Substitutions in a minibinder against a Nitrososphaerota cupin

The surface this binder covered lay along an exposed β-strand of a cupin type-1 domain-containing protein from Nitrososphaerota, and extended over neighboring hydrophobic side chains toward the protein's C-terminal tail. The binder was a 75-residue miniprotein.

Target sequence: MDFLDNLKKTNILSSPVKKVKKNYFTGPIKIQEISTITRPNEHDMYHVKFLKSSRTKLHYHSGAQLLIVTKGTGSLILYKKKDHTASKFQIKITKTINLKNGDVSYIPAKTLHTHGAVKNEKIFSHIAINFYPNKNNAVKTVWFESDLKSNLFHKIS

Starting binder sequence: SRRVVIELPNATVTFNLTRDDDDPNDFTLSVEVDPNGDDADEFSDADRDRVMRALYELLAIAAEALSEADDDDDA

The predicted pose of the binder on its target:
Amino acid sequence: MDFLDNLKKTNILSSPVKKVKKNYFTGPIKIQEISTITRPNEHDMYHVKFLKSSRTKLHYHSGAQLLIVTKGTGSLILYKKKDHTASKFQIKITKTINLKNGDVSYIPAKTLHTHGAVKNEKIFSHIAINFYPNKNNAVKTVWFESDLKSNLFHKIS
Amino acid sequence: SRRVVIELPNATVTFNLTRDDDDPNDFTLSVEVDPNGDDADEFSDADRDRVMRALYELLAIAAEALSEADDDDDA
């Protein structure tokens, strides 16, 4: 009983630091896990800090995502994958959305995007809330390079 | 419009960043791979890094151009 009370609250500034795979980002970042402490059934929650103008690489999530900016200036960039052949692929860059402290942005499920700090920004941070896509328990993140690494130069589908 | 060509041992990779044909407010990044005759030799990690670096540099250029256009819209 008392143990569960201790597991229901954490601070976004002191929550546990997650190990980060460098291949998914253009530079240094820090990710703190919030939902591993509060243990909700419907989302994963993180506090993410982008350092030295760092950004995510191209990706999408199987569920929707909220970004809540806590510090600095960043951007969210939206893309669409276009027609492919064995030797050619195309990506449409459709929208840039500036993000400043206090902004909230909703990213629909399966939306190809990047986000992070703007040029010359030393620290950009936000809360990310990644909603589970349905009755499935886990959010899947699909990184564009990981899906295409064997087919980038031959076939893109 | 911007064109980048990367010569690799087994292929030439050509990037073209252009205004979209159907929506001129958008950009399209096209990537084309022209092999040098042989099938499917794997590319080295260094060659893949060169290609990926060029990709993200061009995406950043497009994003900045879209951001500049949006700054003018709310007047």

All the structures and all the effects on binding were computed, and none was measured.

At the outset, the binder's third strand paired with the target's strand, with binder Phe27, Leu29, Val31 and Val33 making backbone hydrogen bonds to target Ile93, Ile91, Phe89 and Ser87, respectively. Alongside it, the binder's helix rested on target residues including Leu58, Ile77, Tyr79 and Phe153. Each design put one substitution into the template, meaning the best binder up to that point, and was judged against it.

1. Glutamate in place of Asp26, in the loop leading into the binder's pairing strand, was predicted to be beneficial. The aspartate had packed against target Lys92 and formed a salt bridge with it. Glutamate kept the bridge and also reached target Thr94. Its extra methylene probably let it cover more of the surface while still presenting a negative charge to the lysine. This design became the template.

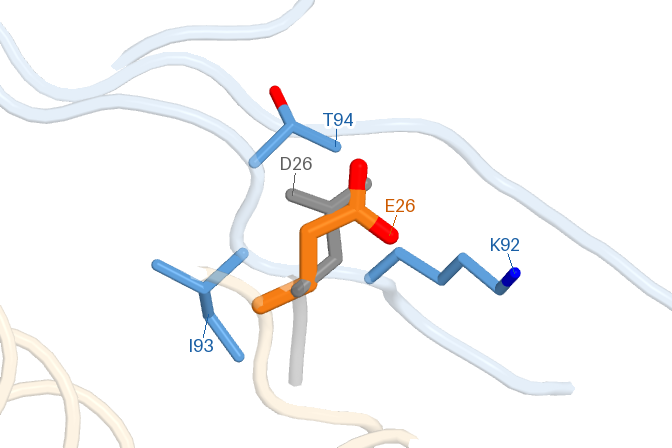
Glutamate (orange) in place of binder Asp26 (gray), with target Lys92, Ile93 and Thr94 in blue. Each close-up shows one of several predicted models, with close polar atoms joined by dashes; the text goes by what most predictions agree on, which may be fewer bonds.

2. In the binder's helix, glycine in place of Ala63 was predicted to be beneficial. The alanine's contact with target Ile77 gave way to a backbone hydrogen bond with target Thr96. Meanwhile, binder Leu66 gained contacts with target Thr94 and Lys95, and binder Tyr56 with target Thr26. Glycine usually costs a helix some stability, but removing the methyl group may have let this one settle closer. Gly63 joined Glu26 in the template.

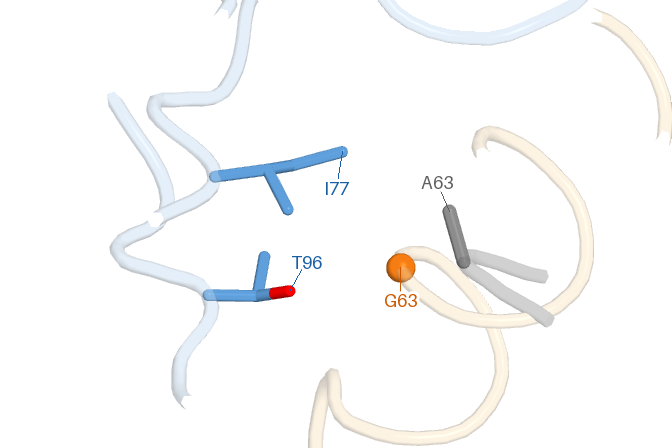
Glycine in place of binder Ala63, with target Ile77 and Thr96.

3. Isoleucine in place of Val31, on the pairing strand, was predicted to be neutral. Both of these β-branched residues hydrogen-bonded to the backbone of target Phe89 and packed against that residue. Isoleucine also reached target Phe153, but the added contact brought no clear advantage, and the template kept valine.

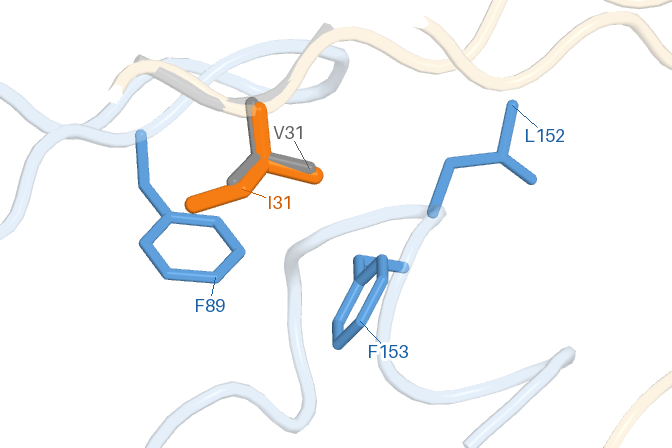
Isoleucine in place of binder Val31, near target Phe89, Leu152 and Phe153.

4. With lysine in place of Leu55 in the helix, the predicted effect was deleterious. The leucine had made no steady target contact, whereas lysine formed a salt bridge with target Glu145. Binder Met52 shifted from target Glu145 and Phe153 to target Thr26 and Lys57, and binder Val33 lost target Leu152. The bridge perhaps failed to repay the cost of putting a charge amid hydrophobic packing. Leu55 stayed.

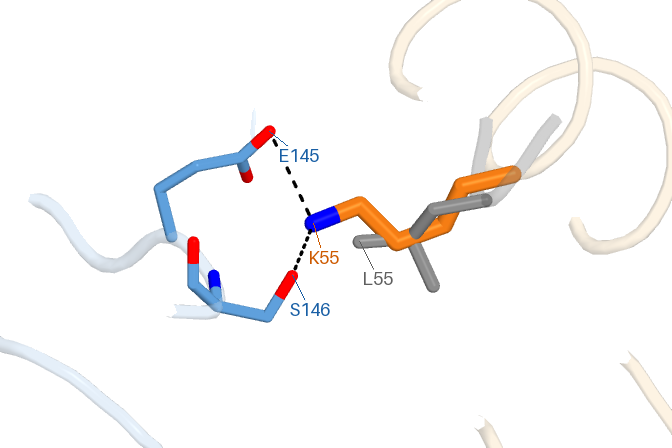
Lysine in place of binder Leu55, beside target Glu145 and Ser146.

5. Methionine in place of Phe27, near the start of the pairing strand, was predicted to be neutral. The backbone hydrogen bond to target Ile93 survived, although packing against that residue did not. Elsewhere, binder Leu8 gained target Leu152 and binder Leu66 lost target Lys95. The aromatic ring seemed dispensable with a flexible hydrophobic replacement, but the template was unchanged.

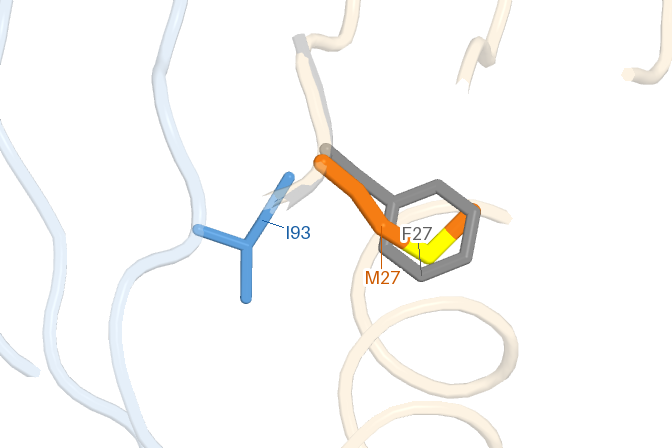
Methionine in place of binder Phe27, next to target Ile93.

6. For arginine in place of Ala60 in the helix, the prediction was neutral. Alanine had no steady partner on the target. Arginine hydrogen-bonded to the backbones of target Ser53 and Ala117 and packed against target Arg55 and Lys119. Its positive charge lay close to that of Arg55, so repulsion may have offset the new bonds. It was not adopted.

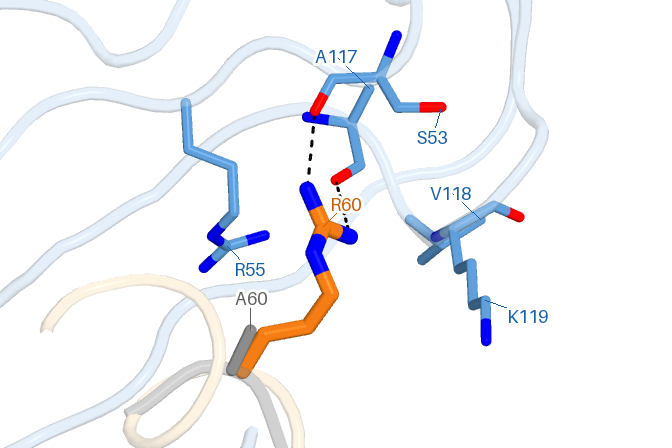
Arginine in place of binder Ala60, among target Ser53, Arg55, Ala117 and Lys119.

7. Isoleucine in place of Val51, earlier in the helix, was predicted to be neutral. Valine had packed against target Phe153, while isoleucine, despite being larger, held no steady target contact. That suggested the valine's contact contributed little by itself. The template retained Val51.

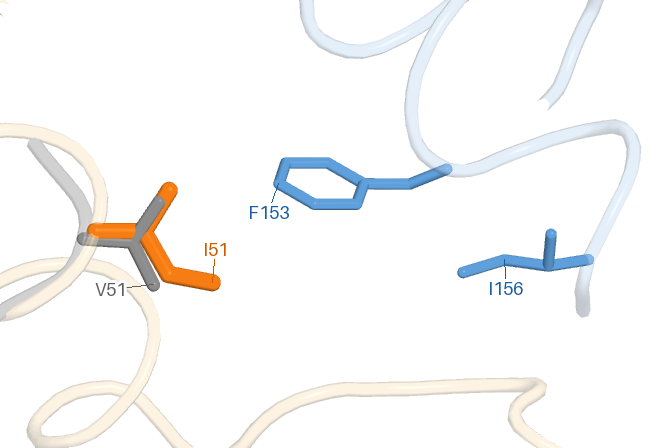
Isoleucine in place of binder Val51, near target Phe153 and Ile156.

8. Back on the pairing strand, leucine in place of Thr28 was predicted to be neutral. Either side chain packed against target Gln90, so the threonine's hydroxyl appeared unnecessary. A salt bridge also formed between binder Asp20 and target Lys92, without any net gain. The substitution was set aside.

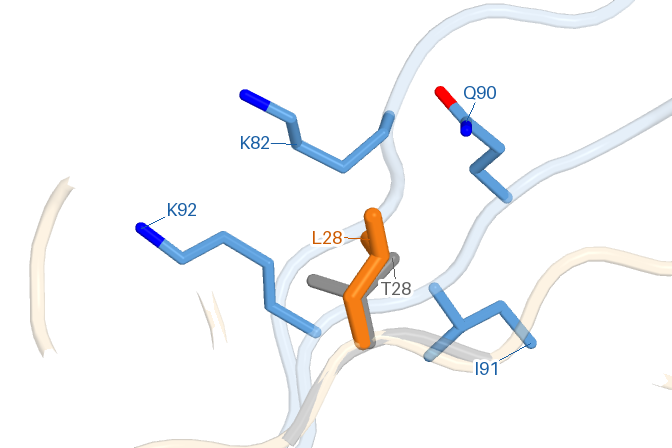
Leucine in place of binder Thr28, with target Lys82, Gln90, Ile91 and Lys92.

9. A charge reversal in the helix, glutamate in place of Arg48, was predicted to be neutral. Arginine had packed against target Ile156, and glutamate lay against target Phe153 instead. Neither formed a salt bridge with the target, which may explain why the sign of the charge mattered so little. Arg48 remained.

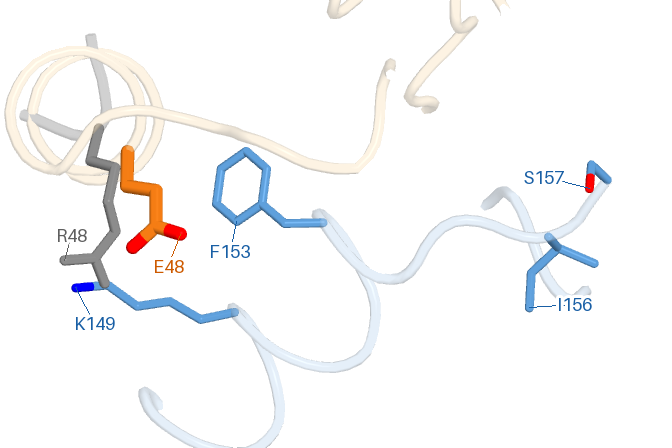
Glutamate in place of binder Arg48, near target Lys149, Phe153, Ile156 and Ser157.

10. Isoleucine in place of Phe43, in the loop before the helix, was predicted to be neutral. Phenylalanine had rested on Lys155 and Ile156 in the target's tail, and isoleucine held neither steadily. Packing against a chain end, which is often mobile, may have been worth little. The template kept Phe43.

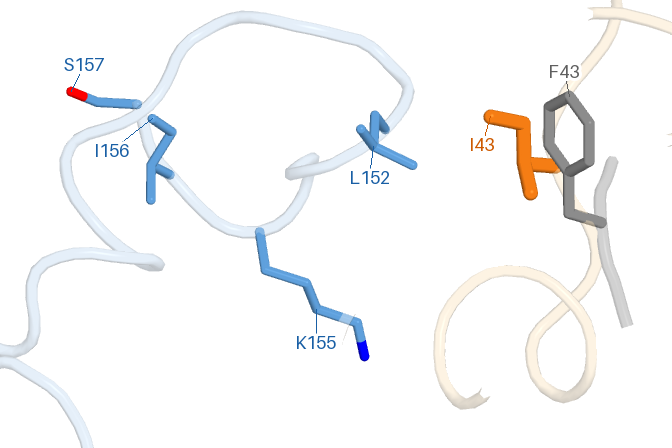
Isoleucine in place of binder Phe43, by target Leu152, Lys155, Ile156 and Ser157.

11. The predicted effect of lysine in place of Glu64, late in the helix, was neutral. Glutamate had packed against target Lys119 without a steady salt bridge. Lysine gave up that contact, and binder Ser67 lost its hydrogen bond to target Asn98. Both interactions therefore looked dispensable, though the substitution was not carried forward.

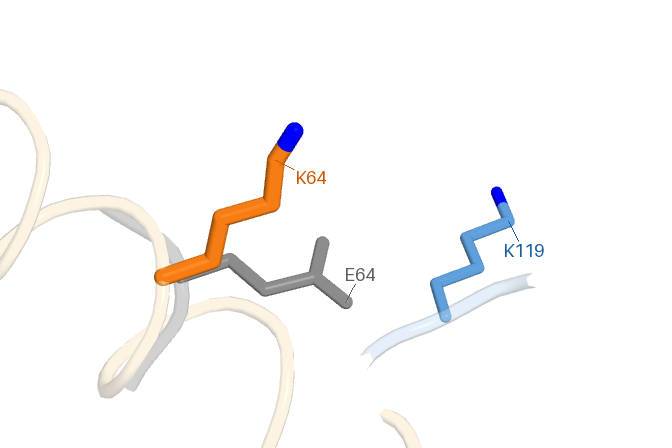
Lysine in place of binder Glu64, with target Lys119.

12. Alanine in place of Met52 in the helix was predicted to be neutral. Methionine had packed against target Glu145 and Phe153, whereas alanine only grazed target Lys57. Binder Phe43 gained target Asn151, while binder Arg48 packed against target His154 and binder Asp49 hydrogen-bonded to it. These contacts may have compensated, or methionine may have contributed little. Met52 stayed.

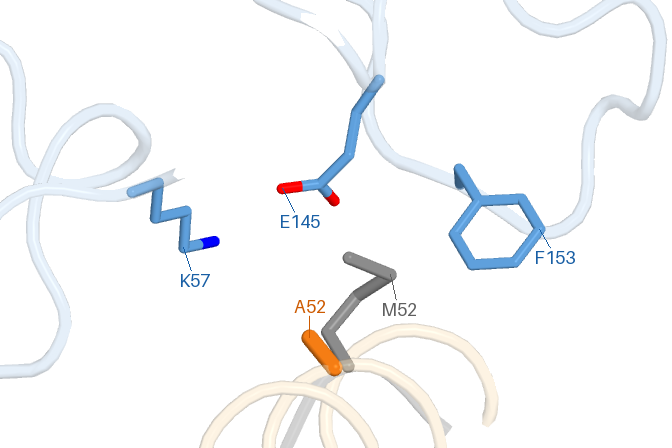
Alanine in place of binder Met52, with target Lys57, Glu145 and Phe153.

13. Aspartate in place of Glu64 was predicted to be neutral. It preserved the charge on this helical position, but the shorter side chain lost the contact with target Lys119. Together with the lysine design, this suggested that neither charge nor reach mattered much here. The template was left alone.

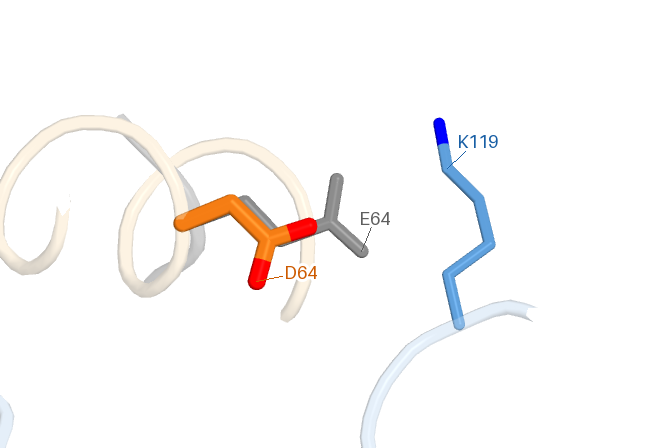
Aspartate in place of binder Glu64, with target Lys119.

14. Aspartate in place of Leu29, midway along the pairing strand, was predicted to be strongly deleterious. Leucine had made a backbone hydrogen bond with target Ile91. With aspartate, the binder could not be placed on the target with confidence, so no new contacts could be described. Aspartate favors β-strands poorly, and its charge would be costly in hydrophobic surroundings; either might have undermined the pairing. Leu29 was retained.

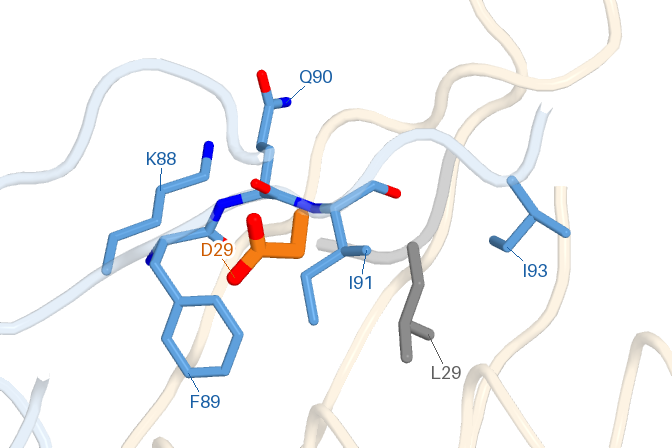
Aspartate in place of binder Leu29, laid onto the template's pose beside target Phe89, Gln90, Ile91 and Ile93.

15. In the helix, leucine in place of Ala62 was predicted to be deleterious. Both packed against target Ile93, but with leucine present, binder Phe27 lost its packing on Ile93 and binder Leu66 lost target Thr94. Binder Asp20 gained a salt bridge to target Lys92. The larger side chain probably crowded its neighbors in a space that suited a methyl group. The template kept alanine.

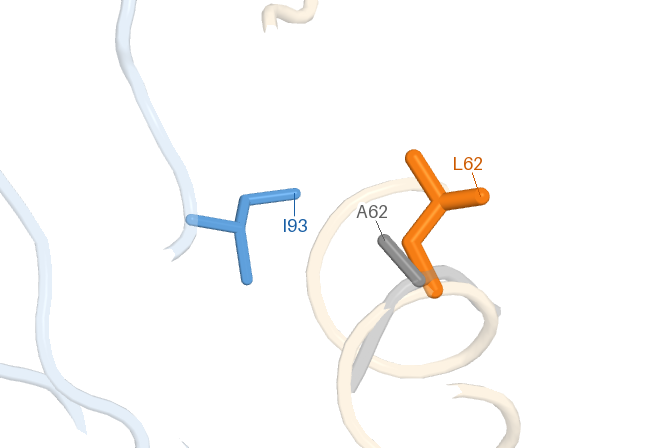
Leucine in place of binder Ala62, against target Ile93.

16. With valine in place of Met52, the prediction was neutral. Valine kept the helix's contact with target Phe153 but no longer reached target Glu145. Since alanine had also been tolerated, a long side chain seemed unnecessary at this position. The substitution was not taken up.

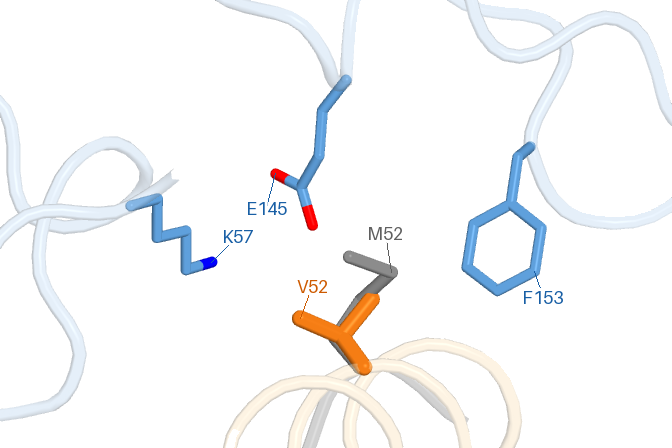
Valine in place of binder Met52, with target Lys57, Glu145 and Phe153.

17. Leucine in place of Phe43 was predicted to be neutral. This loop residue still packed against target Ile156 but let go of target Lys155. As with isoleucine, losing the ring carried no clear cost, consistent with a minor role for these tail contacts. Phe43 remained.

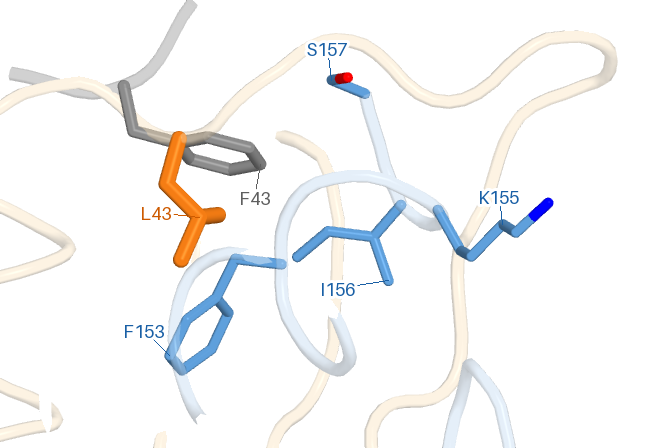
Leucine in place of binder Phe43, by target Phe153, Lys155, Ile156 and Ser157.

18. Isoleucine in place of Leu29 was predicted to be deleterious. The strand kept its backbone hydrogen bond to target Ile91, isoleucine added packing against target Ile93, and binder Asp20 formed a salt bridge with target Lys92. These contacts did not explain the outcome. Taken with the aspartate design, it suggested that leucine's shape mattered as well as its hydrophobicity. Leu29 stayed.

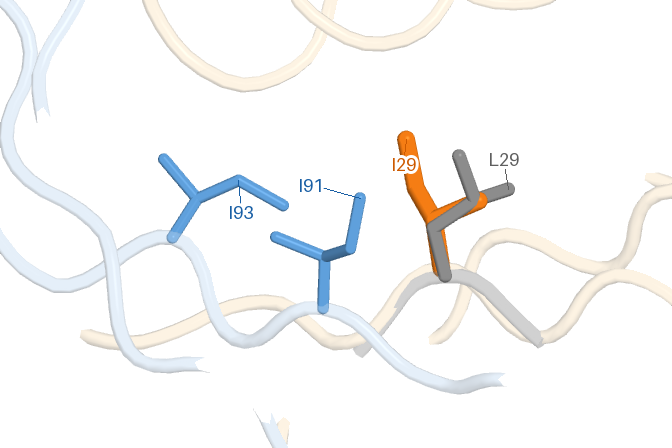
Isoleucine in place of binder Leu29, with target Ile91 and Ile93.

19. Tyrosine in place of Leu66, at the end of the helix, was predicted to be strongly deleterious. Leucine had packed against target Ile93, Thr94 and Lys95. Tyrosine kept the latter two, added target Thr96 and hydrogen-bonded to the backbone of Thr94, but lost Ile93. The larger, more polar ring apparently could not reproduce leucine's fit against that hydrophobic residue. The template kept Leu66.

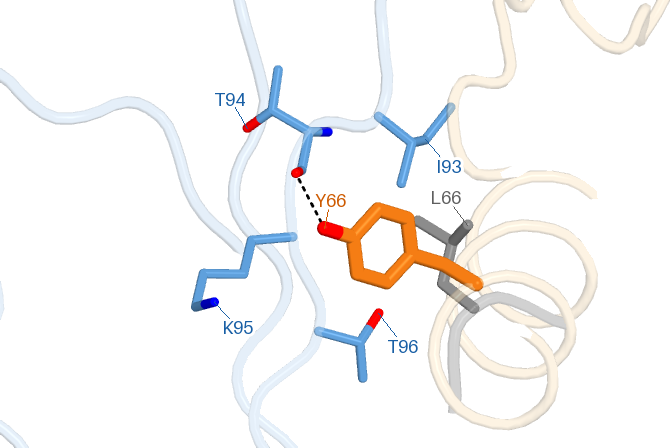
Tyrosine in place of binder Leu66, along target Ile93, Thr94, Lys95 and Thr96.

The best design overall was therefore the second, carrying glutamate in place of Asp26 and glycine in place of Ala63. It was predicted to bind far better than the starting binder, and its interface was modelled with confidence.

Final binder sequence: SRRVVIELPNATVTFNLTRDDDDPNEFTLSVEVDPNGDDADEFSDADRDRVMRALYELLAIAGEALSEADDDDDA

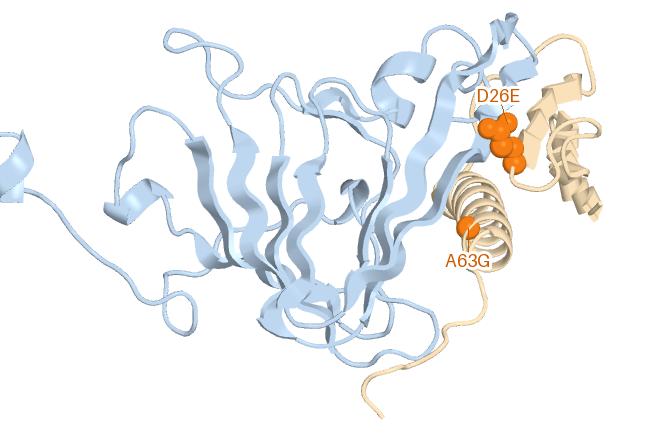
The final complex, with the target in pale blue, the binder in pale orange and the substituted positions, Glu26 and Gly63, as orange spheres.

So what did this target want from a binder? The predictions favored a strand paired with target Ser87 through Ile93, with leucine at binder position 29 and hydrophobic residues at 27 and 31. Just before that strand, they favored glutamate at 26, which reached both target Lys92 and Thr94. Along the helix they favored small residues, alanine at 62 against target Ile93 and glycine at 63 beside target Thr96, together with leucine at 55 and 66. Binder Tyr56 and Leu59 covered the patch around target Leu58, although neither was varied.

Binder positions 28, 43, 48, 51, 52, 60 and 64 tolerated the substitutions tried, with no predicted gain. The things to avoid were aspartate or isoleucine at 29, lysine at 55, and added bulk such as leucine at 62 or tyrosine at 66. A new salt bridge or hydrogen bond was no guarantee of better predicted binding, particularly when it came at the expense of the existing hydrophobic fit.